Scientist: The target is a tail fiber assembly protein, and the binder is a 63-residue minibinder.

Target sequence: MVKYEKWVWTNGAALNEKQVVVNIDCGNVSWYDLMDELDKQPDRWVVCVAPEGYITWATSGPVSGVYAPSEGHTVIVTDDVPFQEGDVLRNFEWTGATFLRKEEPKPVVRTKEDIMADLLKLQEELKAM

Starting binder: GPYDIEEYAELFKGENAEEEANELAFKAYKKGDMELFQFYFQIYNRILYLKFGIKPYPFVFIV

Here is the predicted structure of the unmutated complex.
């Protein structure tokens, strides 16, 4: 198990009026370099967790161009997770040392309509600001 | 709150999907909502990969 903790987002130089470089780093490790390295590794999971312990994304496949760790999150590279492809990630949590299945297995089947409602709510919050 | 980014990215499948995601990321960025910026920015990068096979490198946010 390899852990990359407390990722930091910084704005780089503006390339022009429309483009800003985003730097995403864990100490001296750039996410851009790490994601290319992780794409070459077989037989592993890459899991991103919030400081609160919830899983934001997980993949056994490619990482580059798909995911990035948010500010303060941890990326975990391991071959030992209690879940498999297709599992509902909200049923699992990170304790700081291991992954656990939550005791209350509510099958959270979110319909397309439920997800759309969440997205519309987030868009309305942006307009109101 | 916990959320699966892939579930939201599925909603950006239209002809202008990447532009829509970028506009939302830009609005969040301008308002200083870092969590929401990172959310839509990751959706934008996902759409670029799925539609065009582009690995965003470095990650460049369109404002």
């Amino acid at each position: 198990m390899v852990k990359y903790e407390k990722w930091v987002w910084t704005n780089g130089a503006a390339l022009n009026e429309k483009q800003v470089v985003v730097n995403i780093d864990c100490g001296n490790v750039s996410w851009y370099d790490l994601m290319d390295e992780l794409d070459k590794q077989p037989d592993r999971w890459v899991v991103c967790v919030a400081p609160e312990g919830y899983i934001t994304w997980a993949t056994s496949g490619p990482v580059s161009g798909v995911y990035a760790p948010s500010e303060g999150h941890t990326v975990i590279v391991t071959d030992d997770v209690p879940f498999q492809e297709g599992d509902v990630l909200r049923n699992f949590e990170w304790t700081g040392a291991t992954f656990l299945r939550k005791e209350e297995p509510k099958p959270v089947v979110r319909t397309k309509e439920d997800i759309m409602a969440d997205l519309l709510k987030l868009q309305e919050e942006l307009k109101a600001m | 709150g916990p959320y699966d980014i892939e579930e939201y990215a599925e909603l950006f499948k239209g002809e202008n999907a990447e532009e829509e995601a970028n506009e939302l990321a830009f609005k969040a960025y301008k308002k200083g909502d870092m969590e929401l910026f990172q959310f839509y920015f990751q959706i934008y990068n996902r759409i670029l990969y799925l539609k065009f096979g582009i690995k965003p490198y470095p990650f460049v946010f369109i404002v």

Where does the binder sit?

Colleague: Its first two helices lie mainly against the target's C-terminal helix, from Ile115 to Leu126. Its third helix reaches target Trp9 and the loop from Gly65 to Glu71, and its tail pairs with the target strand around Val20. Every structure here is model-generated, and every effect on binding is predicted rather than measured.

Scientist: Each trial is compared with the template, the best design so far. Does Q38L leave affinity intact?

Colleague: No, predicted affinity drops. Binder Gln38, in the third helix, rests against target Trp9 and Ser70 and hydrogen-bonds to the Glu71 backbone. Leucine cannot make that bond, which may explain the loss, but the variant has no reliable modelled placement. The template stays.

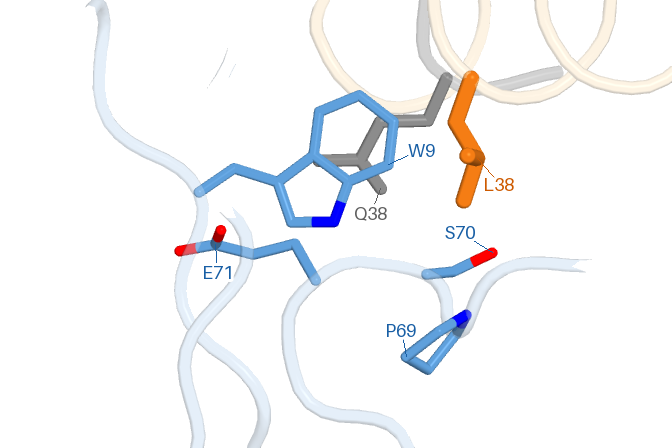
Q38L beside target Trp9, Ser70 and Glu71, with the old side chain gray, the new one orange and target residues blue. In every panel, a dashed line is a polar contact in that particular model; the text follows the consensus of the predictions, so the two can differ.

Scientist: Does the binder bind better with Q38E/Y49L?

Colleague: No, it is predicted to bind worse. Glutamate lacks glutamine's hydrogen-bond donor, and leucine replaces a third-helix ring lying on target Gly65 and Val66. Either could matter, and the new contacts are too uncertain to say which.

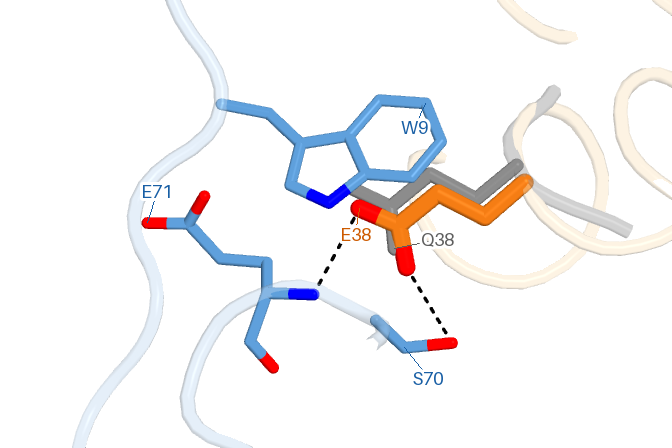
Q38E with target Trp9, Ser70 and Glu71.

Scientist: Is Q38E/P58Y favourable or unfavourable for binding?

Colleague: Unfavourable, by prediction. Besides losing the amide again, it puts a bulky ring in place of binder Pro58, a tail-loop residue against target Val21 and Tyr32. No dependable arrangement emerges, so the cause stays open.

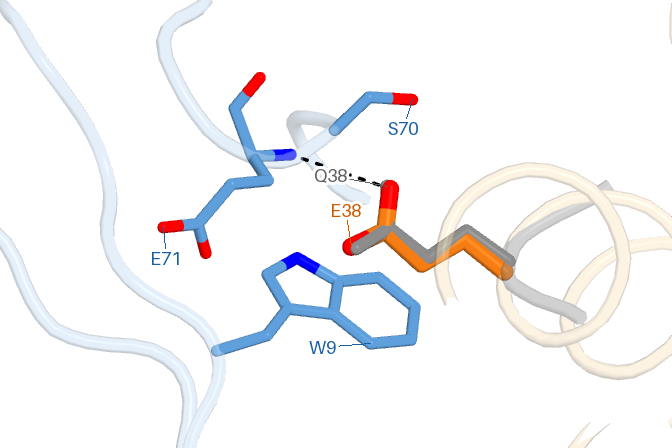
Q38E near target Trp9, Ser70 and Glu71.

Scientist: Tell me if L24H/F37I/Q38M compromises binding.

Colleague: Yes, predicted binding suffers. In the template, second-helix Leu24 touches target Gln123 and Leu126, while binder Phe37 and Gln38 both meet target Trp9. The variant's contacts are unresolved. Every trial so far removes Gln38, suggesting its amide matters, though only Q38L tests that alone. The starting design remains the template.

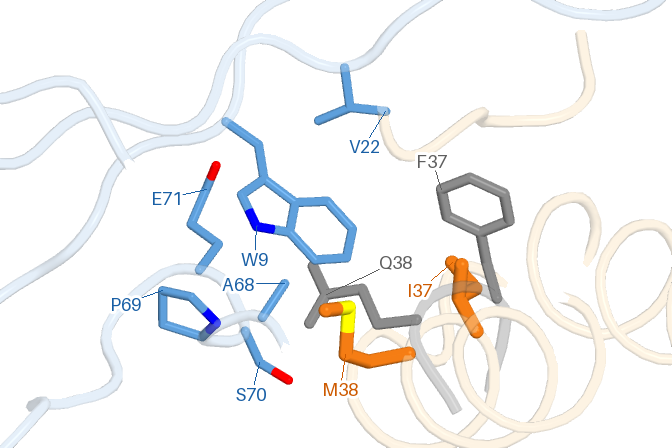
Q38M and F37I with target Trp9, Val22, Ser70 and Glu71.

Scientist: Does Y49K/Y57F leave affinity intact?

Colleague: Yes, predicted affinity is about the same. Binder Lys49 gives up the tyrosine's contact with target Gly65 and Val66, while Phe57 in the tail loop settles onto target Tyr32 and Met35, which the old tyrosine only grazes. Loss and gain may cancel. Neither substitution is kept.

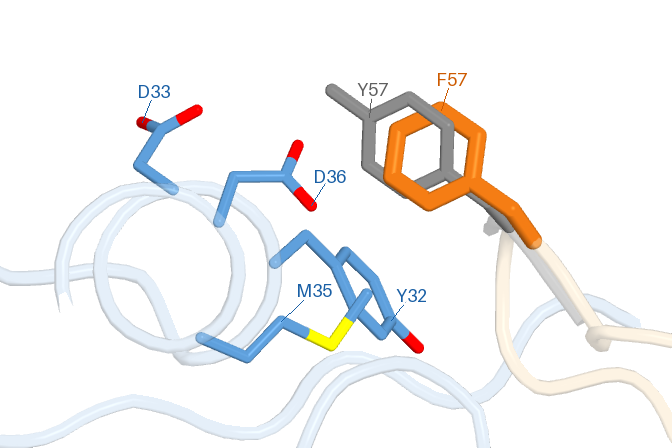
Y57F with target Tyr32 and Met35.

Scientist: Does the binder do better with Y57K/P58K/I62N?

Colleague: Yes, predicted binding is far better, and this becomes the template. In the binder's strand, Ile62 hardly reaches target Lys18 and Gln19, whereas Asn62 hydrogen-bonds to Gln19. Binder Lys58 keeps proline's contacts with target Val21 and Tyr32, and position 57 stays peripheral. Binder Lys55 also gains contact with target Val66, and binder Phe59 with target Gly65. The new bond may help, as may a loop freed from proline's constraint, but no substitution is isolated.

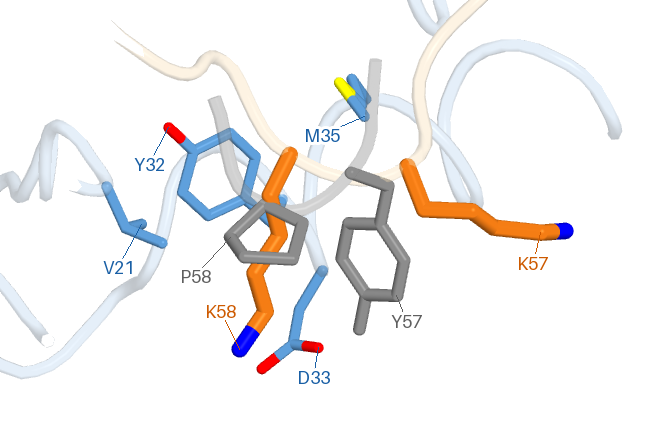
P58K and Y57K with target Val21, Tyr32 and Met35.

Scientist: State whether Y3D/K27E is favourable or unfavourable.

Colleague: Neither; it looks neutral in the prediction. Near the binder's N-terminus, Tyr3 lies on target Leu122, while Asp3 instead meets target Tyr54 and forms a salt bridge with Arg90. Binder Pro2 loses its contact with Tyr54, so this may be an even trade. Second-helix Glu27 only brushes target Leu126. The template is unchanged.

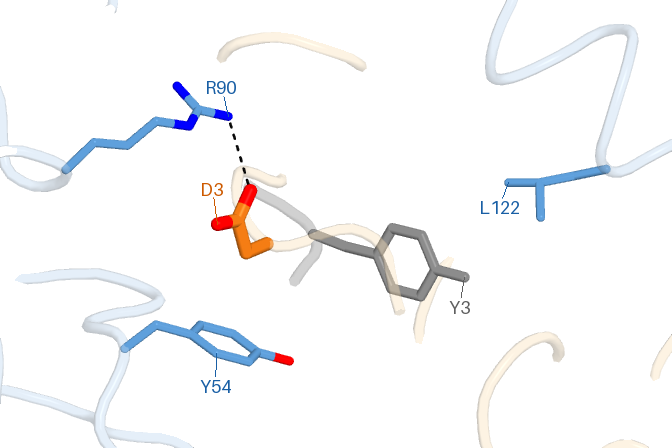
Y3D with target Tyr54, Arg90 and Leu122.

Scientist: Tell me if K27E alone compromises binding.

Colleague: No, predicted binding is intact. Binder Lys27 has no consistent partner, while Glu27 leans on target Leu126, and binder Leu36 gains contact with target Leu122. These additions bring no clear benefit, so the template stays.

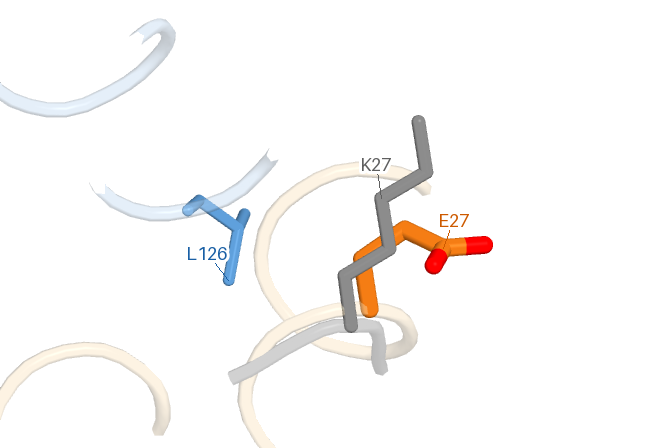
K27E with target Leu126.

Scientist: Does affinity hold with F59A/V60S?

Colleague: No, predicted affinity drops sharply, and the pair is dropped. Binder Phe59 sits against target Tyr32, Gly65 and Ala68, with its backbone bonded to Val22 and Tyr32. Binder Val60 covers target Leu15 and Gln19. Two small replacements plausibly strip away the nonpolar support for strand pairing, although the variant cannot be placed with confidence.

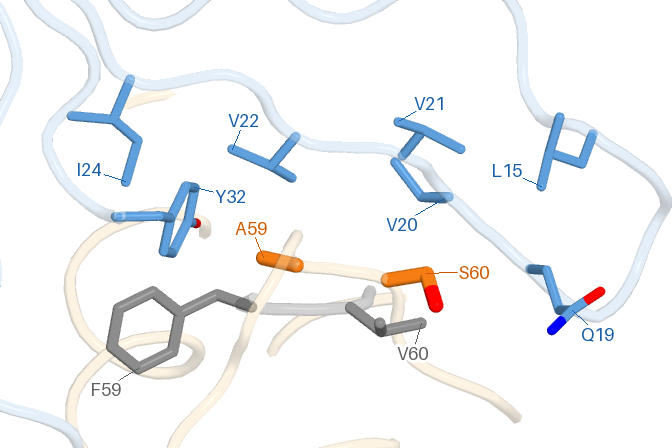
F59A and V60S with target Leu15, Gln19, Val22 and Tyr32.

Scientist: Does the binder bind better with R46H?

Colleague: Yes, it is predicted to, and His46 joins the template. Arg46, in the third helix, simply rests on target Val66. Histidine hydrogen-bonds to that residue's backbone and lies against target Tyr67, which also gains packing from binder Glu6. A compact ring seems to suit this loop better than a long, charged chain.

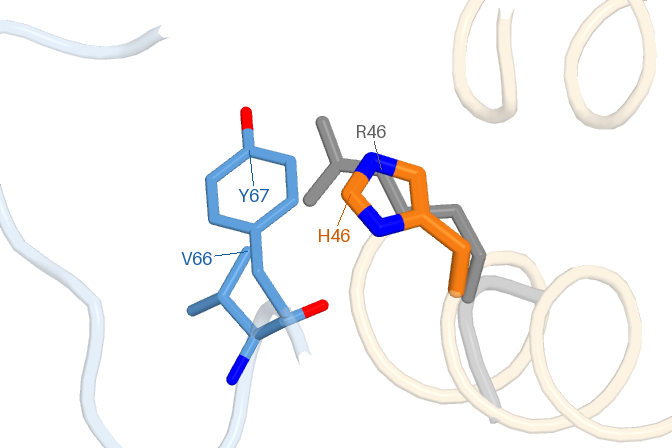
R46H with target Val66 and Tyr67.

Scientist: Is K31L/Q38K favourable or unfavourable?

Colleague: Strongly unfavourable in the prediction, so neither is kept. Second-helix Leu31 still touches target Met129 but loses lysine's hydrogen bond to its backbone. Binder Lys38 trades the bond to the target Glu71 backbone for a salt bridge with that residue, and binder His46 loses its bond to target Val66. The new charge pair apparently cannot make up for those losses, though the two substitutions aren't separated.

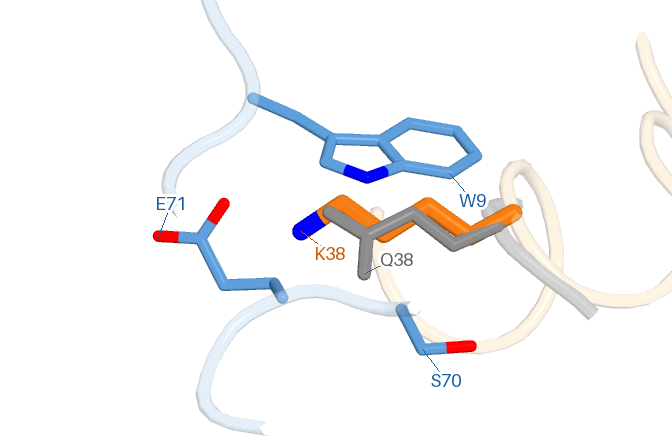
Q38K with target Trp9, Ser70 and Glu71.

Scientist: Tell me if K27E/H46F compromises binding.

Colleague: It doesn't; it strengthens predicted binding, and both enter the template. Binder Phe46 forgoes histidine's hydrogen bond but packs against both target Val66 and Tyr67. Binder Lys27 touches target Leu126 in the preceding template, and Glu27 lets go. Binder Asp33 and Leu36 pick up target Leu126 and Leu122 respectively, while binder Lys31 leaves target Met129. Since K27E alone looks neutral on an earlier template, the nonpolar ring is the likelier contributor.

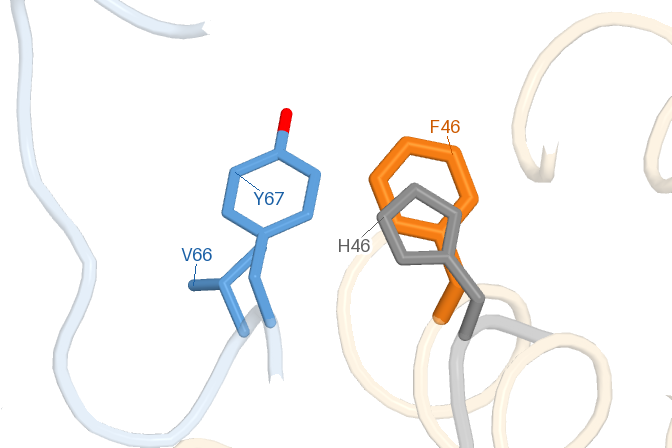
H46F with target Val66 and Tyr67.

Scientist: Does G1N/A9L/E10S leave affinity intact?

Colleague: No, predicted affinity falls steeply, and the template stays. Binder residue 1 skims target Tyr54, and as asparagine also Asp118 and Leu122. First-helix positions 9 and 10 have no stable target contact before or after. Binder Lys55 loses target Gly65 and Val66, but the contacts at the substituted positions don't explain the drop.

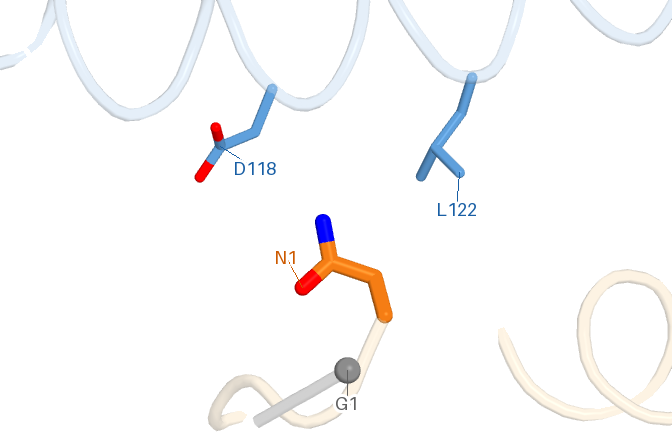
G1N with target Asp118 and Leu122.

Scientist: Is binding better with P2E?

Colleague: No, it is predicted to be about the same, and the substitution is not kept. Like proline, binder Glu2 rests on target Tyr54. It adds a salt bridge with target Lys102 and a bond from its own backbone to Arg90, while binder Asp33 loses target Leu126. Polar contacts near a chain end may gain little in competition with water.

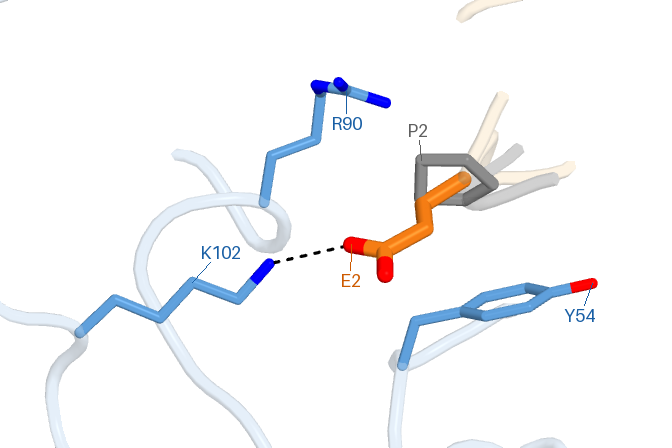
P2E with target Tyr54, Arg90 and Lys102.

Scientist: State whether E7Q/Q42W/V63Y is favourable or unfavourable.

Colleague: Unfavourable for predicted binding, so the template stands. Third-helix Trp42 keeps a hydrogen bond to target Ser70 and adds packing with Trp9, Ile24 and Ala68. The binder's terminal Tyr63 retains target Lys18 and adds Val20. But first-helix Gln7 loses glutamate's salt bridges to target Arg90 and Arg110. Hydrogen bonds from binder Ile5 to target Thr56 and binder Tyr29 to target Asn11 also go. These losses may outweigh the added packing.

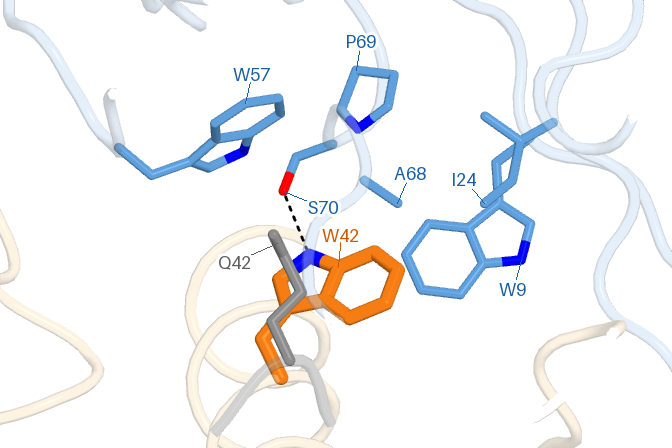
Q42W with target Trp9, Ile24, Ala68 and Ser70.

Scientist: Tell me if V60S alone compromises binding.

Colleague: Yes, severely in the prediction, and it is not kept. Binder Ser60 touches target Val21 instead of Leu15 and Gln19, and binder Asn62 loses its bond to Gln19, despite some new contacts from the second helix. Valine is nonpolar and favours strands, so it probably both covers target Leu15 and holds the tail in shape.

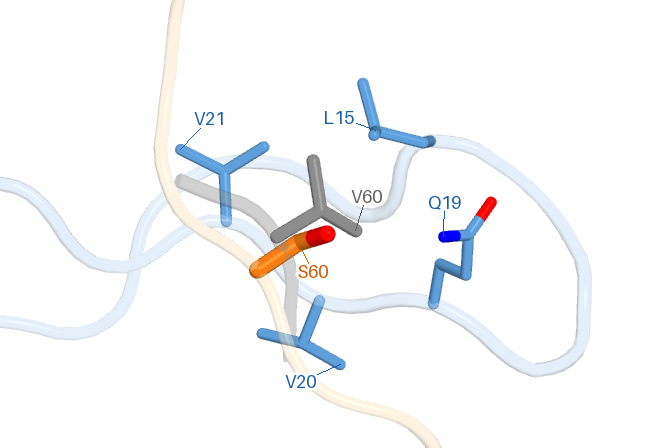
V60S with target Leu15, Gln19 and Val21.

Scientist: Does K13S/F46R/I54K leave affinity intact?

Colleague: No, predicted affinity drops greatly. Binder Ser13 removes a loop charge close to target Lys112, which should ease repulsion, and loop position 54 hardly meets target Gly65 either way. Binder Arg46 keeps target Val66 but loses Tyr67. That fits the earlier preference for a ring, though this trial doesn't isolate it.

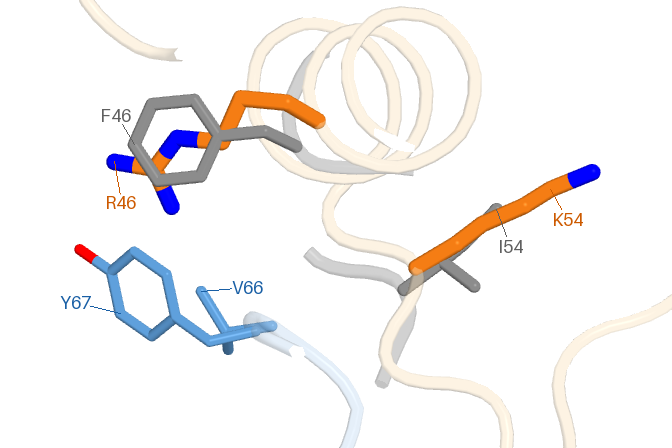
F46R and I54K with target Val66 and Tyr67.

Scientist: Which design comes out best overall?

Colleague: The template carrying K27E/R46F/Y57K/P58K/I62N. It is predicted to bind far better than the start, with a confidently modelled interface.

Final binder: GPYDIEEYAELFKGENAEEEANELAFEAYKKGDMELFQFYFQIYNFILYLKFGIKPKKFVFNV

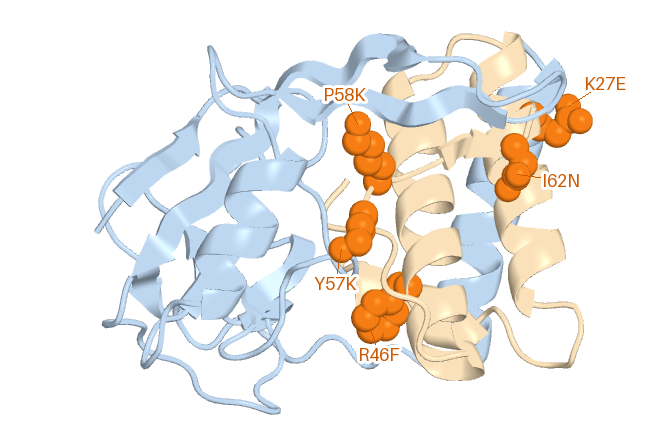
The final complex, with the target pale blue, the binder pale orange and side chains that differ from the start as orange spheres.

Scientist: What does this target want from a binder?

Colleague: The predictions favour a ring at binder position 46, with phenylalanine in the best design, against target Val66 and Tyr67. They favour a neutral amide at 38, beside target Trp9 and bonded to the Glu71 backbone. They also favour a tail paired with target Lys18 to Val22, with nonpolar Val60 over Leu15. Aromatic Phe59, hydrogen-bonding Asn62 and acidic Glu7 on the binder look useful too, though that evidence comes from combined substitutions. Binder Tyr8, Leu11, Leu36 and Tyr40 cover the target's C-terminal helix but go untested.

The predictions argue against replacing Gln38, putting serine at 60 or returning arginine to 46. Extra salt bridges near the binder's N-terminus bring no clear gain, and added bulk or charge looks a poor trade when existing hydrogen bonds are lost with it.